User: The target is an Hpt domain-containing protein from unclassified Colwellia, possibly just one domain of it.

Target sequence: MEELIDQSIIKQMTTDLGQETCFRLVQLFIDEMTDLHSKLNSAFNSENTNAIGDITHIIKNSAALYGAMQLSDKATEINNRLTIFNQPLVSSDNIILSLMANTLLQYNDKYN

Starting nanobody, numbered sequentially: EVQLVESGGGLVQAGGSLRLSCVASGITISGSFMAWYRQPPGNERDWVATILDDTTSYADSVKGRFTVSRDNAKNTLYLQMNSLEPEDTATYYCWDRKRNIWGQGTLVTVSS

The predicted pose of the binder on its target:
């Protein structure tokens, strides 16, 4: 399975904040992204492009902060297309949902 | 009280099939981030499969042989295990992310 976490970022967080604080922050990240996954899934089902734009904006920044660079890059691609280029959704955009699920699984497996 | 209870384990010959159930009480599992893990005798717990909403993912060692699914009406998570191998021998646990709870496990023994 492809590595979806830049673990050097998590290691630096542990160095900066201590292991217990880093663990708690990673758990909050997983919980936030799980909630956003549900909201994003609903937004795709209803073709709510404004909600998708808002949600992908949050995902791109939060994922980058925690080292989930592939997820951040995909969220950025979708967000830019919707908000900067005013282009419609494409059918392959919903692949972000499986990328989110796989990414969150890796955080849970490595840092739970 | 929030509880996950696994069942369906047992002794099966190599090549056989089993379906594990994880019945949840005290929580509604519709759309939840849930997973199956297994602990082979004398080894650490390994990830097997995850489900988040309708998205599923599998460890390489079980891909194509195991299927995770969820029945919202019965509040039950399933793991269908086909083409079982002796290396699948383990105690299988279901896990819920939101409450960070585990079931007590169900033992699967695959004989050659």
């Amino acid at each position: 399975m492809e590595e979806l976490i830049d673990q050097s970022i998590i290691k630096q967080m542990t160095t900066d904040l201590g292991q217990e604080t880093c663990f708690r922050l990673v758990q909050l990240f997983i919980d936030e992204m799980t909630d956003l996954h549900s909201k994003l899934n609903s937004a795709f089902n209803s073709e709510n492009t404004n909600a998708i734009g808002d949600i992908t904006h949050i995902i791109k920044n939060s994922a980058a902060l925690y080292g989930a660079m592939q997820l951040s890059d995909k969220a950025t691609e979708i967000n830019n297309r919707l908000t900067i280029f005013n282009q419609p959704l494409v059918s392959s955009d919903n692949i972000i949902l499986s990328l989110m699920a796989n990414t969150l699984l890796q955080y849970n497996d490595k840092y739970n | 009280e929030v509880q996950l209870v696994e069942s369906g384990g047992g002794l099966v010959q190599a090549g056989g099939s089993l379906r594990l159930s994880c019945v949840a009480s005290g929580i509604t599992i519709s759309g939840s981030f849930m997973a199956w893990y297994r602990q082979p005798p004398g080894n650490e717990r390994d990830w097997v499969a995850t489900i988040l909403d309708d998205t599923t993912s599998y460890a390489d060692s079980v891909k194509g042989r195991f299927t995770v699914s969820r029945d919202n009406a019965k509040n039950t998570l399933y793991l269908q295990m086909n083409s079982l191998e002796p290396e699948d021998t383990a105690t299988y646990y279901c896990w819920d992310r939101k409450r960070n709870i585990w079931g007590q496990g169900t033992l699967v023994t695959v004989s050659s």

Expert: All structures and binding effects here are computed estimates, untested by experiment.

User: Neither T28 in the binder's CDR1 nor R99 in CDR3 steadily touches the target. I'm worried T28I+R99G might wreck binding. Should I be?

Expert: No, predicted binding improves greatly, and this becomes the working design. Neither new residue makes steady contact, although framework Y37 now rests against target D109. The benefit may be indirect, perhaps through loop shape, and can't be assigned to either change alone.

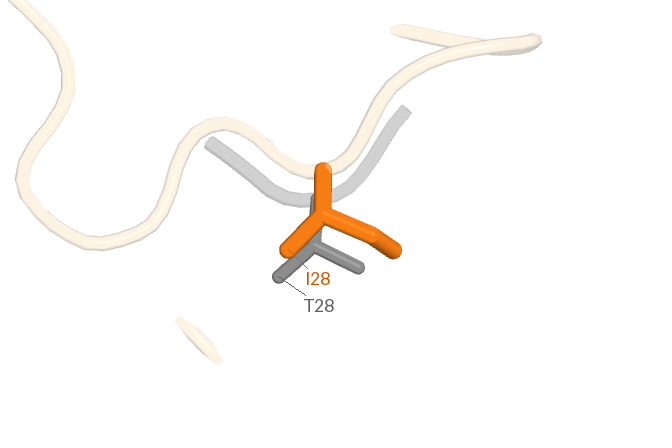
T28I, with no target residue near enough to draw; close-ups show old side chains gray, new ones orange and target residues blue. The close-ups each come from a single predicted structure, whose polar contacts are dashed; the text goes by what most predictions agree on, which may be fewer bonds.

User: R97 in CDR3 forms a salt bridge with target D31, hydrogen-bonds to Q27 and N108, and lies against I30. Would R97Y disrupt binding?

Expert: Yes, predicted binding is badly disrupted, and no reliable pose emerges. Tyrosine lacks the positive charge that probably anchors the loop at D31.

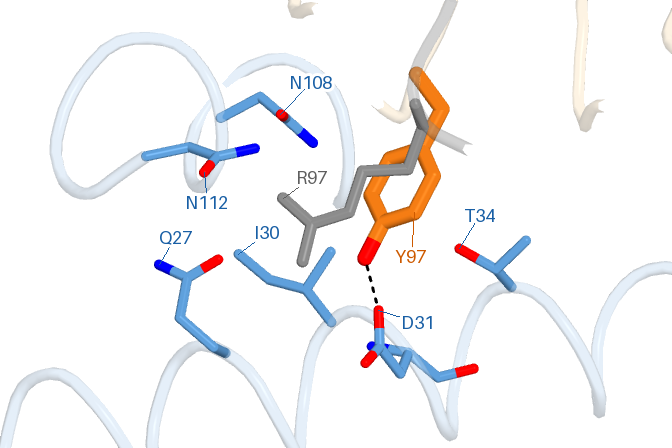
R97Y near target Q27, I30, D31 and N108.

User: L52 in CDR2 sits against target H37 and A101, while N100 in CDR3 hydrogen-bonds to target N112. Would L52I+N100S hurt the binder's grip?

Expert: Yes, the modeled grip is much weaker. I52 adds target L104, but the shorter S100 loses N112, and binder F33 and D53 trade contacts. The missing hydrogen bond could matter, though the changes aren't tested separately.

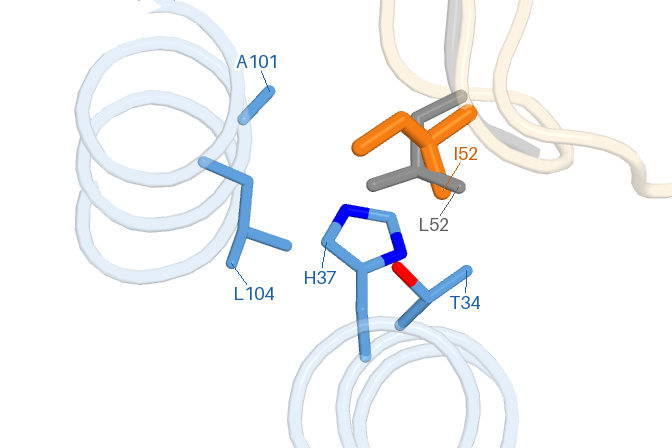
L52I beside target H37, A101 and L104.

User: S57 in CDR2 hydrogen-bonds to target N102. Say whether S57N hurts or helps.

Expert: Neither: predicted binding is about the same, so S57 stays. Asparagine keeps that bond and reaches the backbone of target S98, but binder D53 loses its bonding to target S38. The gain and loss may cancel.

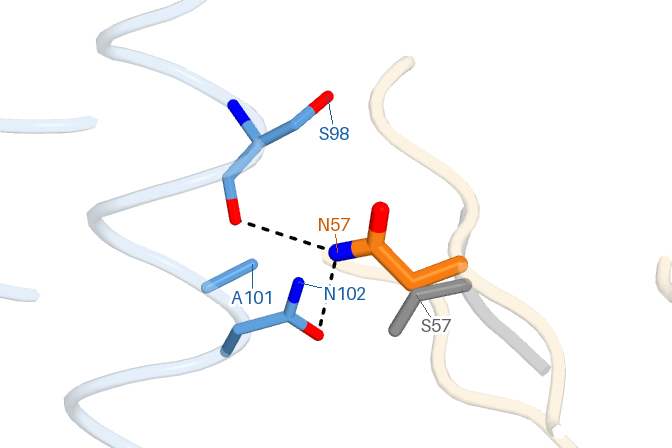
S57N beside target S98, A101 and N102.

User: L52 touches target H37 and A101, and its CDR2 neighbor D54 hydrogen-bonds to target N41. Is L52W+D54L a gain-of-affinity pair?

Expert: No, predicted affinity falls sharply, with no dependable binding arrangement. Tryptophan may be too bulky, and leucine cannot replace aspartate's hydrogen bond. Either could be responsible.

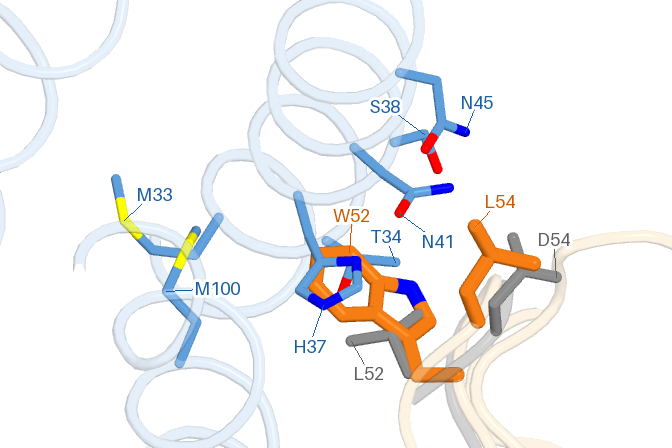
L52W+D54L laid onto the earlier pose, near target T34, H37 and N41.

User: I'm worried L52M might wreck the binder's packing on target H37 and A101. Should I be?

Expert: No, it is predicted to enhance binding, and joins T28I+R99G in the working design. M52 keeps both contacts and adds target T34 and L104. Binder F33 gains target I30, while D53 swaps target H37 and S38 for N41. Methionine's flexible, unbranched chain probably fits this helical surface better.

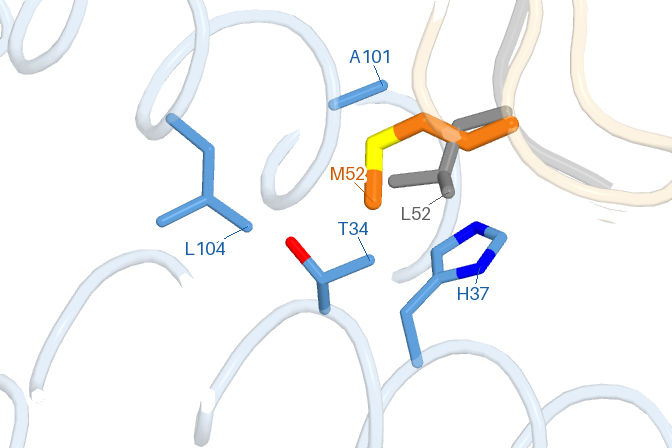
L52M among target T34, H37, A101 and L104.

User: F33 in CDR1 nestles against target I30, L104 and L105. Would F33M disrupt binding?

Expert: Yes, severely, according to the prediction. M33 retains only L104, and binder D53 loses its bond to target N41. A broad ring seems to span this hydrophobic patch better than a slender chain.

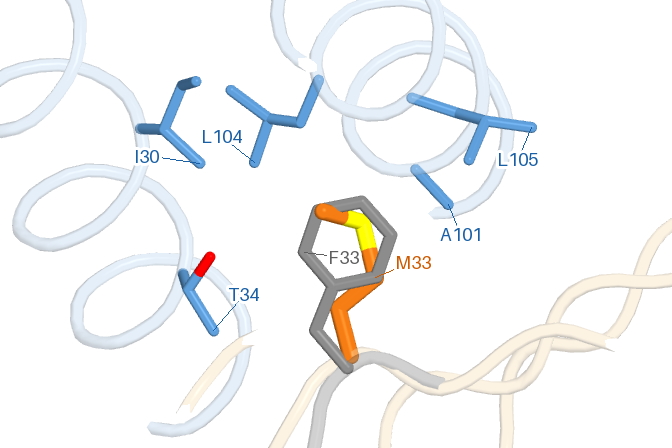
F33M near target I30, L104 and L105.

User: Would R97G hurt the grip, given the arginine's contacts with target Q27, I30, D31 and N108?

Expert: Yes, the predicted grip weakens drastically, and the model can't place the binder with confidence. Glycine has no side chain to make these contacts and may also loosen CDR3.

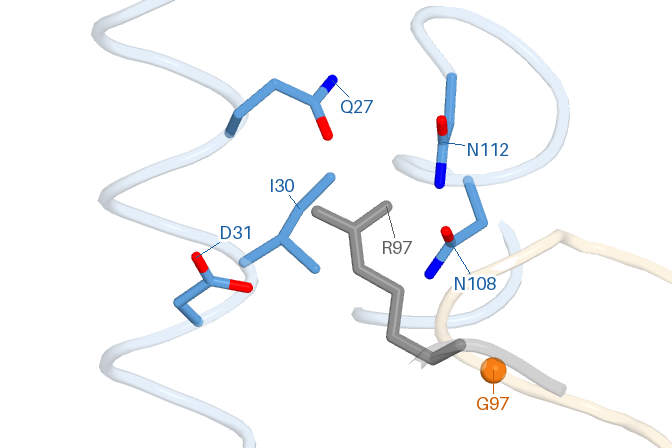
R97G near target Q27, I30, D31 and N108.

User: Binder M52 touches target T34, H37, A101 and L104, and D53 hydrogen-bonds to target N41. Say whether M52F+D53E hurts or helps.

Expert: It hurts predicted binding considerably. F52 exchanges L104 for L105, and E53 rests on H37 without bonding to N41. The pose shifts, and binder Y37 loses target D109. The rigid ring or the longer acid may be pushing the binder out of register.

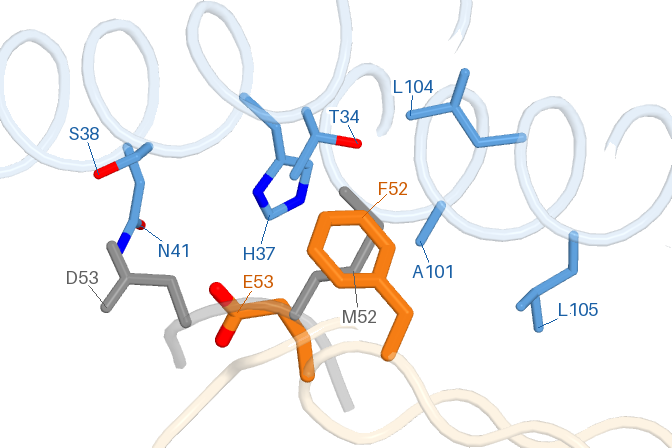
M52F+D53E near target H37, N41, L104 and L105.

User: In CDR2, D54 hydrogen-bonds to target N41, while T55 bonds to target H37 and touches S98. Does D54P+T55Y gain affinity?

Expert: No, computed affinity drops steeply, and the pose becomes uncertain. Proline removes a bonding side chain and constrains the backbone, while tyrosine may crowd the helices. Their effects can't be separated.

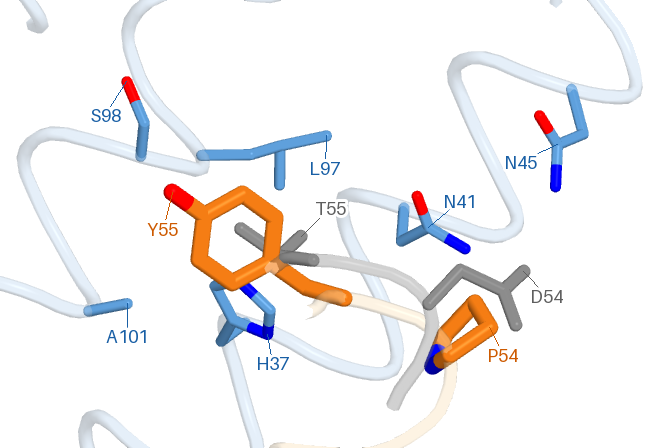
D54P+T55Y near target H37, N41 and S98.

User: Binder N100 hydrogen-bonds to target N112. I'm worried N100Y might wreck binding. Should I be?

Expert: Yes, binding is predicted to worsen markedly. Tyrosine leans on N112 but loses the hydrogen bond. Serine also loses it in L52I+N100S, suggesting that asparagine's amide has the length and geometry this spot needs.

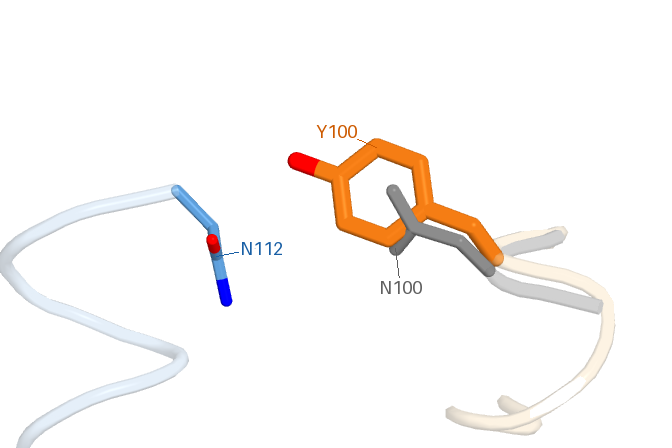
N100Y beside target N112.

User: Would F33V disrupt binding where the binder's ring meets target I30, L104 and L105?

Expert: Yes, the model shows a large loss and no trustworthy pose. Valine is probably too short to cover the patch. As with methionine, being hydrophobic appears insufficient.

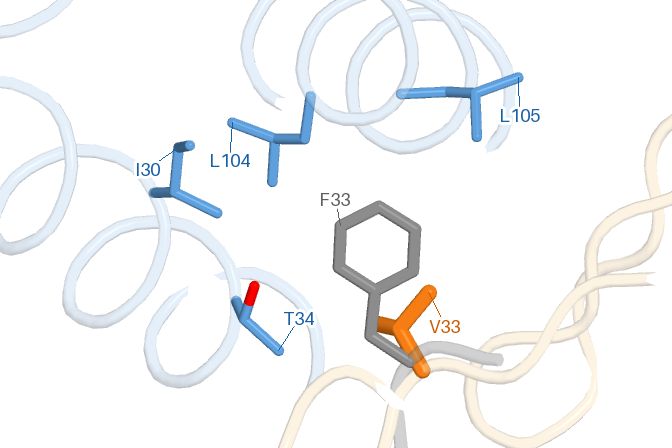
F33V laid onto the earlier pose, near target I30, L104 and L105.

User: Would R97N hurt the grip? The arginine pairs with target D31 and also contacts Q27, I30 and N108.

Expert: Yes, predicted binding is far weaker. N97 only grazes target I30, D31, T34 and N108. Binder F33 also loses I30, M52 loses L104, and N100 loses N112. Polarity apparently can't substitute for reach and charge, and the arginine may steady neighboring contacts.

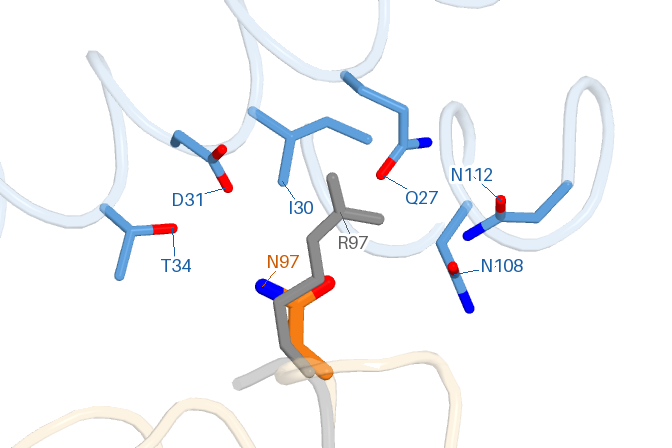
R97N near target I30, D31, T34 and N108.

User: W95 in CDR3 lies against target N108. Say whether W95S hurts or helps.

Expert: It hurts the modeled binding badly. Serine makes no lasting contact and the pose shifts, separating binder Y37 from target D109 and binder W47 from target L105. Despite some new contacts elsewhere, tryptophan's bulk seems necessary to seat the binder.

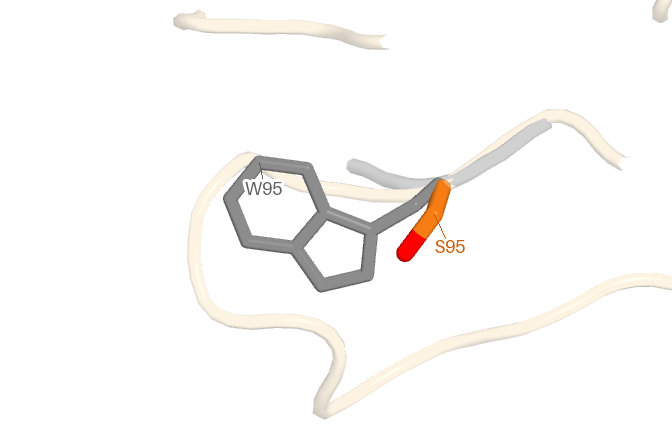
W95S, with the old binder laid onto the new pose and no target residue near enough to draw.

User: Binder R97 engages target Q27, I30, D31 and N108, and N100 bonds to target N112. Is R97G+N100L a gain-of-affinity pair?

Expert: No, expected affinity is far lower, and no convincing pose is found. R97G does similar damage alone, so this says little about leucine beyond its failure to compensate.

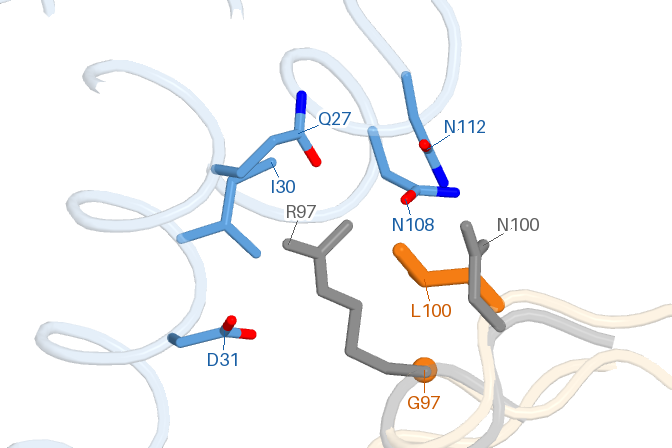
R97G+N100L laid onto the earlier pose, near target Q27, D31 and N112.

User: I'm worried R97V might wreck binding, with the arginine touching target Q27, I30, D31 and N108. Should I be?

Expert: Yes, predicted binding is much worse. The binder adopts a different pose, with V97 against target T34 and its backbone hydrogen-bonded to N108. These contacts don't appear to make up for the salt bridge.

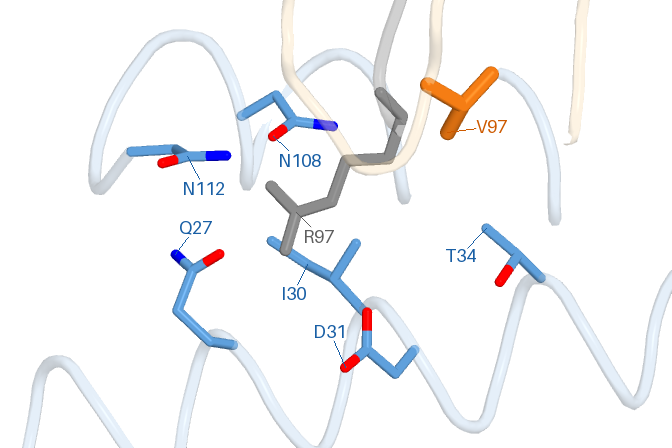
R97V near target D31, T34 and N108.

User: Binder R97 packs against target I30 alongside its polar links to Q27, D31 and N108. Would R97L disrupt binding?

Expert: Yes, predicted binding suffers heavily, and the model settles on no reliable pose. Leucine might mimic arginine's nonpolar stem, but not its charged, hydrogen-bonding tip.

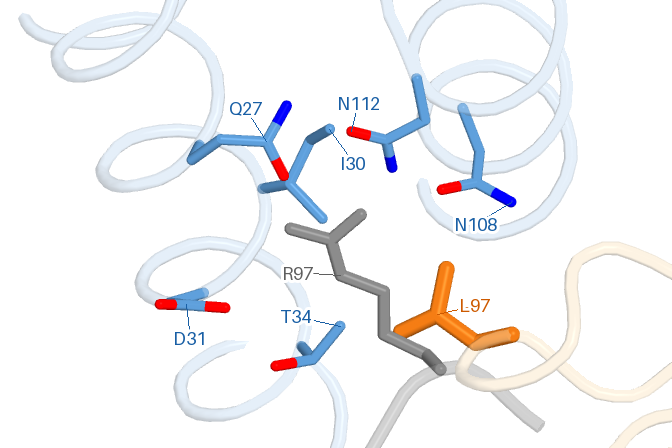
R97L near target Q27, I30, D31 and N108.

User: Which design comes out best?

Expert: The one carrying T28I+L52M+R99G, with a confidently modeled interface and far better predicted binding than the start.

Final sequence: EVQLVESGGGLVQAGGSLRLSCVASGIIISGSFMAWYRQPPGNERDWVATIMDDTTSYADSVKGRFTVSRDNAKNTLYLQMNSLEPEDTATYYCWDRKGNIWGQGTLVTVSS

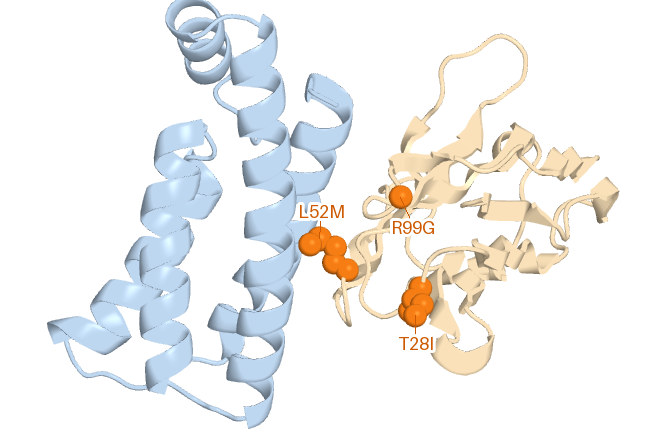
The final complex, target pale blue and binder pale orange, with changed side chains as orange spheres.

User: What does this target want from a binder?

Expert: The predictions favor a long, positive side chain at binder position 97, reaching target D31, Q27 and N108. Every replacement tried for that arginine fares far worse. They also favor an aromatic ring at 33 over target I30, L104 and L105, flexible methionine at 52 among target T34, H37, A101 and L104, and bulky tryptophan at 95 against target N108.

Around that core, the preferred design keeps polar partners: binder N100 for target N112, D53 and D54 for N41, T55 for H37, and serine at 57 for N102, where asparagine does about as well. Framework Y37 and W47 meet target D109 and L105, though neither is varied. T28I+R99G is favored as a pair despite making no steady contact.

The predictions argue against removing the charge at 97, shrinking 33 or 95, or giving up the hydrogen bond at 100. Aromatics at 52 and replacements at 53 to 55 also look risky, although that evidence comes only from paired changes.